Minibinder design against NusA from Halobacteria

The target is the probable transcription termination protein NusA from Halobacteria, or possibly one domain of it.

Target sequence: MAVTLDDDARQYLATFEEVTGATGIDCVPEERDERDTSSGASAGTDAAHSSGVEHDGGNENTTATGDVESRHSDRLVIVVERGQMGEAIGPEGQTIQQLEDRLGRSIRLVENADDPESFVANAFAPAAVYNVTISENDDTVAYVEVADADRGIAIGSGGRTIETARTLAARHFEIDDIQLI

Starting sequence of the 75-residue minibinder: QSRAYRSAMRRLGEVRAIPDAARRHRLARDVLAGFLRRGDREAGDIFLYQLGQLYPDDPEVARIAREYYRRARRQ

All structures and outcomes described here are computed predictions, and none has been checked by experiment.

The first mutant carries M9→V in helix 1 of the binder, and it comes out behind the starting design in the prediction. M9 rests against the target's P126, whereas valine makes no lasting contact. The binder also shifts on the target, and its R16 gains a hydrogen bond to the P126 backbone. Valine is probably too short to span the gap that methionine crosses. The starting design remains the incumbent, the best design so far and the one on which each mutant is built.

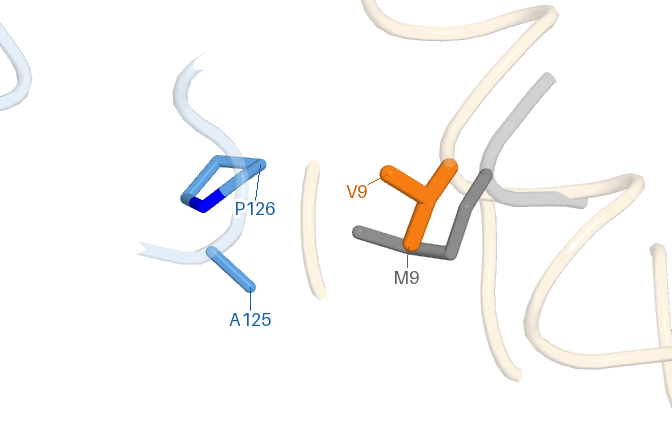
M9→V near target residues A125 and P126, with the old side chain in gray, the new one in orange and the target's residues in blue. Each close-up shows one of several predicted models, with close polar atoms joined by dashes; only those that persist from model to model count as bonds in the text.

With L12→D, also in helix 1, the binder falls behind the incumbent. Leucine touches the target's P126 and aspartate does not. Binder R16 picks up a hydrogen bond to the P126 backbone, while binder Q1 loses its bond to target N122. A short, charged side chain is likely a poor substitute for leucine beside a nonpolar proline ring.

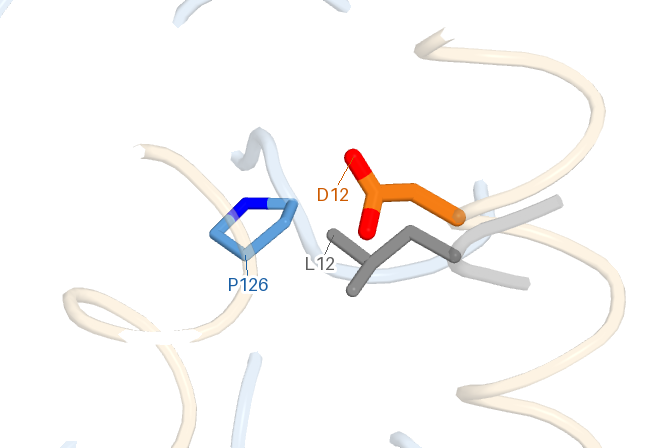
L12→D beside the target's P126.

Q1→W, at the binder's N-terminus, comes out behind in the prediction. Glutamine lies against the target's E111 and hydrogen bonds to N122. The mutant cannot be placed reliably on the target, so there are no new contacts from which to explain the result.

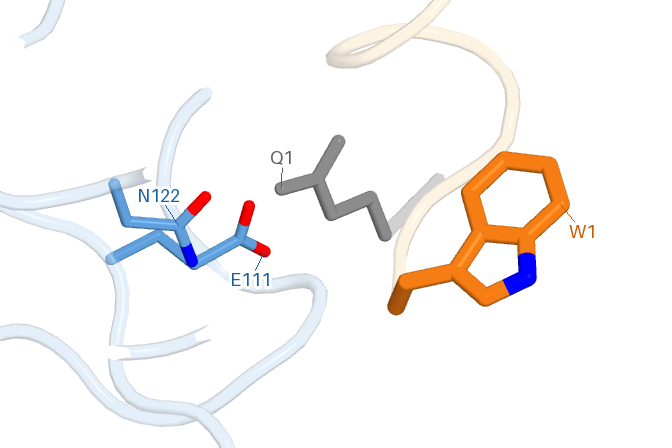
Q1→W with target residues E111 and N122.

R73→Y in helix 4 finishes about level with the incumbent and is not kept. Arginine forms a salt bridge with the target's E92, while tyrosine lies against both P91 and E92. Elsewhere, binder Q1 loses its hydrogen bond to target N122, and binder R16 loses touch with target I153. The added ring contact may roughly offset these losses and that of the salt bridge.

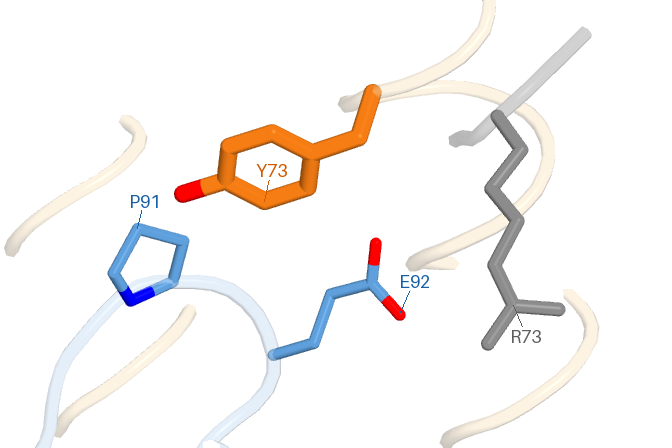
R73→Y next to the target's P91 and E92.

The prediction puts Y5→K, in helix 1, behind the incumbent. Tyrosine leans on the target's M85, but lysine turns to E111 and forms a salt bridge. The binder moves, its Y69 gains a hydrogen bond to the target's E92 backbone, and it loses the links from Q1 to target N122 and from R16 to target I153. The new charge pair apparently does not make up for an aromatic ring against methionine.

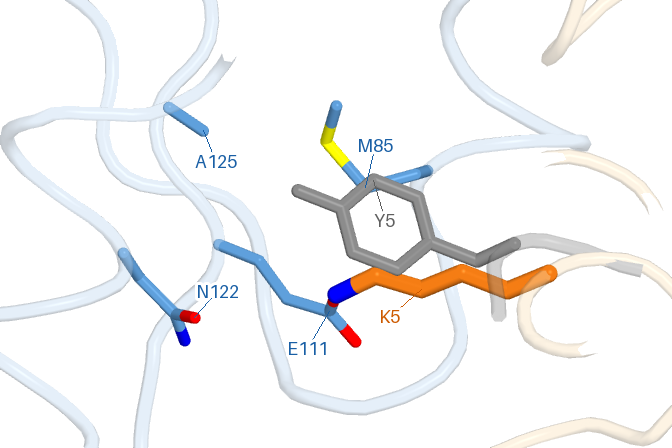
Y5→K among target residues M85, E111, N122 and A125.

Y49→M in helix 3 lands far behind. Tyrosine sits against the target's nonpolar I89, I96 and L109 and hydrogen bonds to the backbone of I107 and L109. With methionine, the modelled placement of the binder is too uncertain to interpret. Y49 probably serves as an anchor, pairing a rigid ring with a hydroxyl that methionine cannot supply.

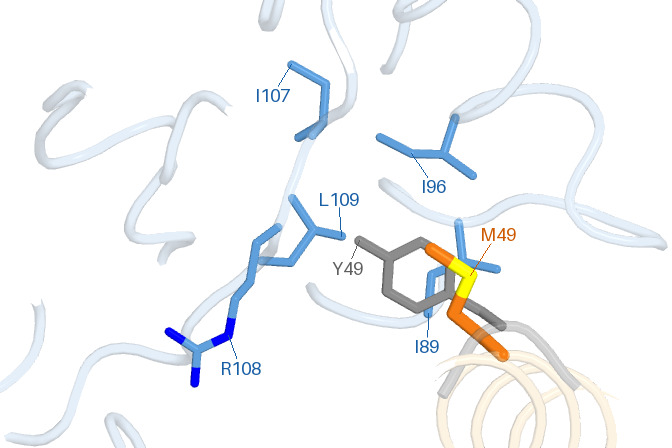
Y49→M with the target's I89, I96, I107, R108 and L109.

M9→I in helix 1 comes out behind the incumbent. Like valine, isoleucine fails to keep methionine's contact with the target's P126, and the hydrogen bond from binder Q1 to target N122 also goes. Nonpolar character alone seems insufficient here, and the reach of an unbranched chain may matter.

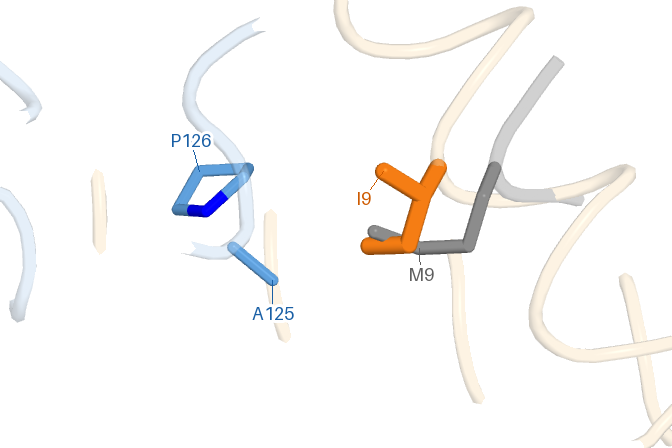
M9→I near the target's A125 and P126.

E42→T in helix 3 comes out ahead in the prediction. Glutamate lies against the target's G86, which threonine only grazes. The gains appear elsewhere, as binder Y5 meets target N122 and binder I46 meets target M85. Meanwhile the binder loses the hydrogen bond from Q1 to N122 and the contacts from R16 to I153 and from D45 to P91. A smaller, uncharged residue may let the helices settle better around M85, though these mixed changes leave the cause uncertain. This mutant becomes the incumbent.

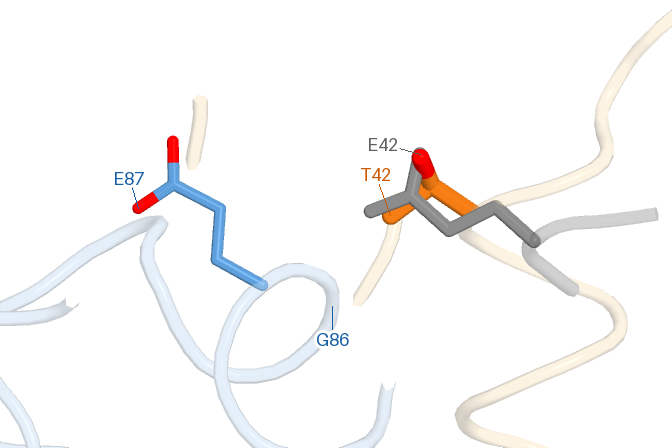
E42→T beside target residues G86 and E87.

Added to that design, R71→L in helix 4 leaves the prediction essentially unchanged and is not carried forward. Neither arginine nor leucine stays in contact with the target, which probably explains why removing the charge matters so little.

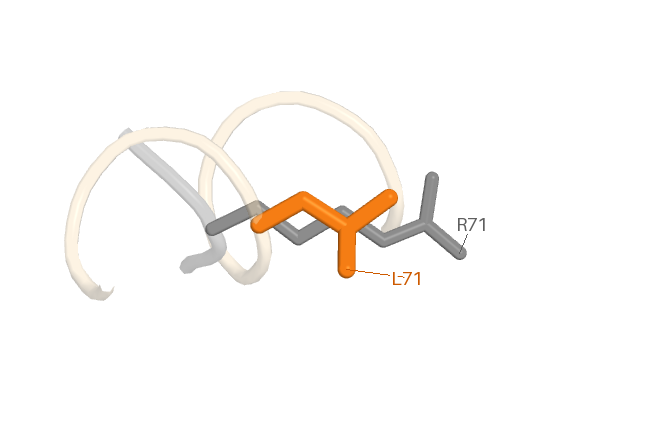
R71→L, with no target residue close enough to be drawn.

G13→F in helix 1 moves ahead of the incumbent. Glycine makes no lasting contact, while phenylalanine reaches the target's A127 and A128. In helix 4, binder Y69 also gains contact with target P91 and a hydrogen bond to the E92 backbone. The small alanines plausibly leave room for a ring to cover nonpolar surface that glycine leaves unused. The incumbent now carries G13→F/E42→T.

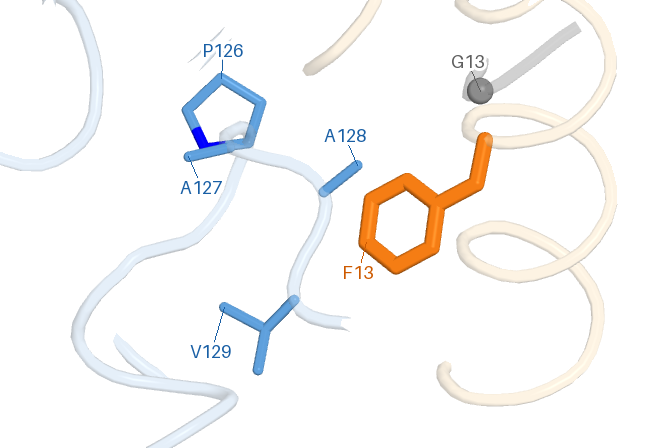
G13→F with the target's P126, A127, A128 and V129.

Y5→W in helix 1 comes out far behind the new incumbent. Tyrosine here touches the target's M85, E111 and N122. Tryptophan keeps all of these, adds A125 and hydrogen bonds to N122, so the contacts do not explain the large drop. The bigger ring may be hard to accommodate, and extra contacts are no guarantee of a better prediction.

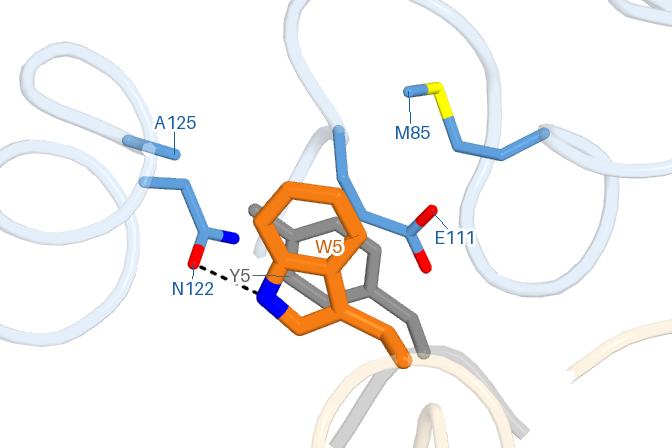
Y5→W among the target's M85, E111, N122 and A125.

The mutant with R16→F, in helix 1, trails in the prediction. Arginine forms a salt bridge with the target's D150. Phenylalanine touches D150 and I153 but cannot pair with the charge, and binder Y69 loses contact with target P91. The aspartate likely favors a positive partner over a nonpolar ring.

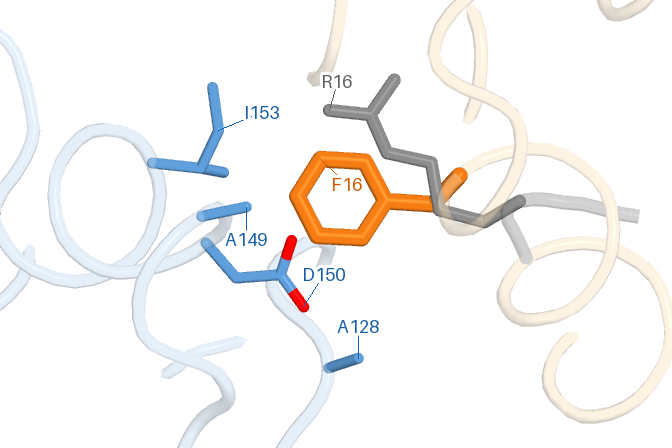
R16→F with target residues A128, A149, D150 and I153.

M9→Y in helix 1 ends up behind the incumbent, in which methionine rests on the target's A125. Tyrosine trades that contact for hydrogen bonds to the backbone of target A127 and V129, and binder F13 loses its hold on A127. The new ring may compete with F13 for the same loop. Methionine now ranks above both shorter, branched residues and a bulky one, suggesting that the site suits a long, slim, flexible chain.

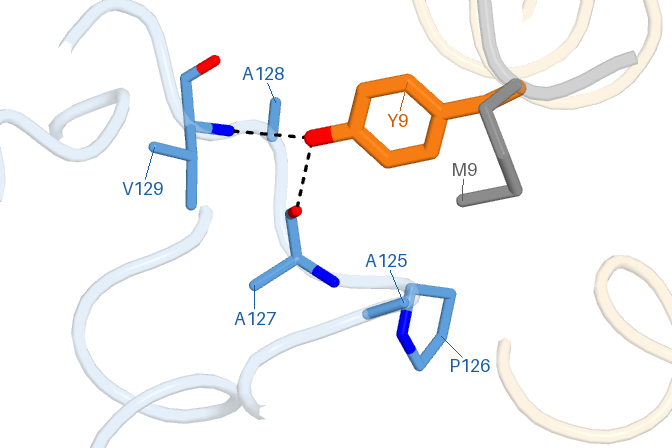
M9→Y along the target's A125, P126, A127, A128 and V129.

L54→Y in helix 3 comes out behind in the prediction. Leucine contacts the target's P126, and tyrosine extends this to D150 and I153, with a hydrogen bond to D150. Binder Y49 gains contact with target M85 and a hydrogen bond to the L109 backbone, while binder Y69 loses its bond to the target's E92 backbone. That loss, or crowding near the binder's R16, could be responsible, but the contacts give no clear answer.

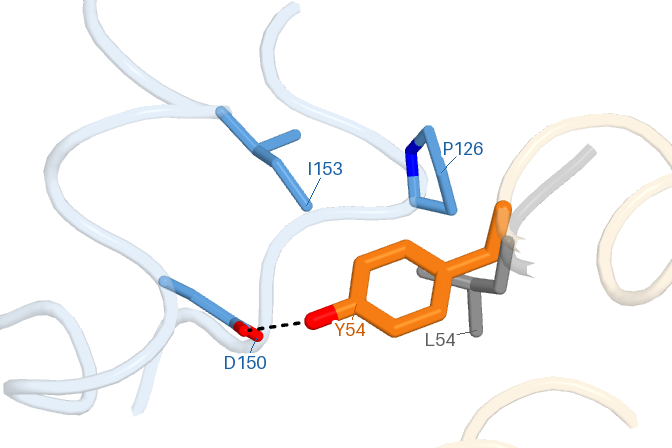
L54→Y near target residues P126, D150 and I153.

Q1→A at the N-terminus roughly ties with the incumbent and is not kept. Glutamine by now only brushes the target's R82 and G83, and alanine does the same, so the side chain appears to contribute little.

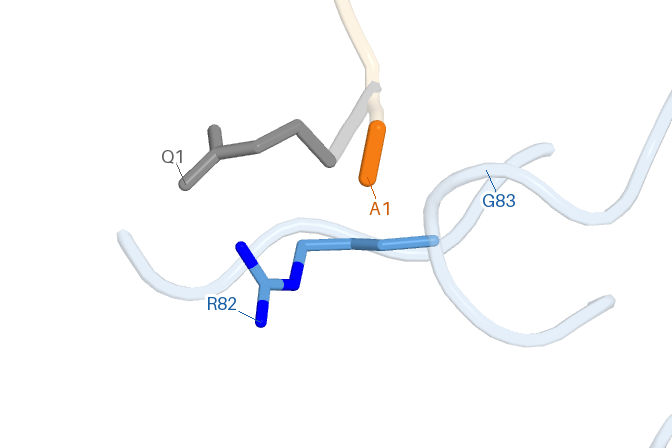
Q1→A beside the target's R82 and G83.

The best design overall is G13→F/E42→T. It comes out far ahead of the starting design in the prediction, and its interface is modelled with confidence.

Final sequence: QSRAYRSAMRRLFEVRAIPDAARRHRLARDVLAGFLRRGDRTAGDIFLYQLGQLYPDDPEVARIAREYYRRARRQ

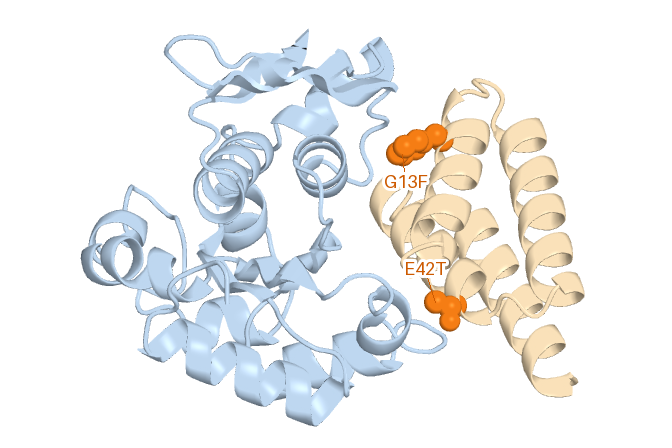
The whole final complex, with the target in pale blue, the binder in pale orange and the side chains changed by G13→F/E42→T as orange spheres.

The predictions favor a binder that covers the target's nonpolar surface around M85, I89 and I96 and along the loop from A125 to A128. On the first patch, binder Y5 and I46 meet M85, and Y49 lies on I89 and I96. Tyrosine is preferred to the alternatives tried at binder positions 5 and 49, and nearby a small, neutral threonine does better than glutamate at 42. Along the loop, the favored binder residues are a flexible methionine at 9, a phenylalanine ring at 13 and leucine at 54, with Q50 also touching target P126. Polar contacts complete the interface: binder R16 pairs with target D150, while binder Y69 and R73 engage the backbone and side chain of target E92, respectively. The positive charge appears to matter more at 16 than at 73, where tyrosine does about as well.

The predictions argue most strongly against methionine at binder position 49 and tryptophan at 5. They also disfavor putting a charge in place of Y5 or L12, branched residues at 9, and large rings at 1, 9, 16 or 54. Among the mutations tried, an added ring helps only at 13, where there is no side chain to displace and nonpolar target surface lies within reach.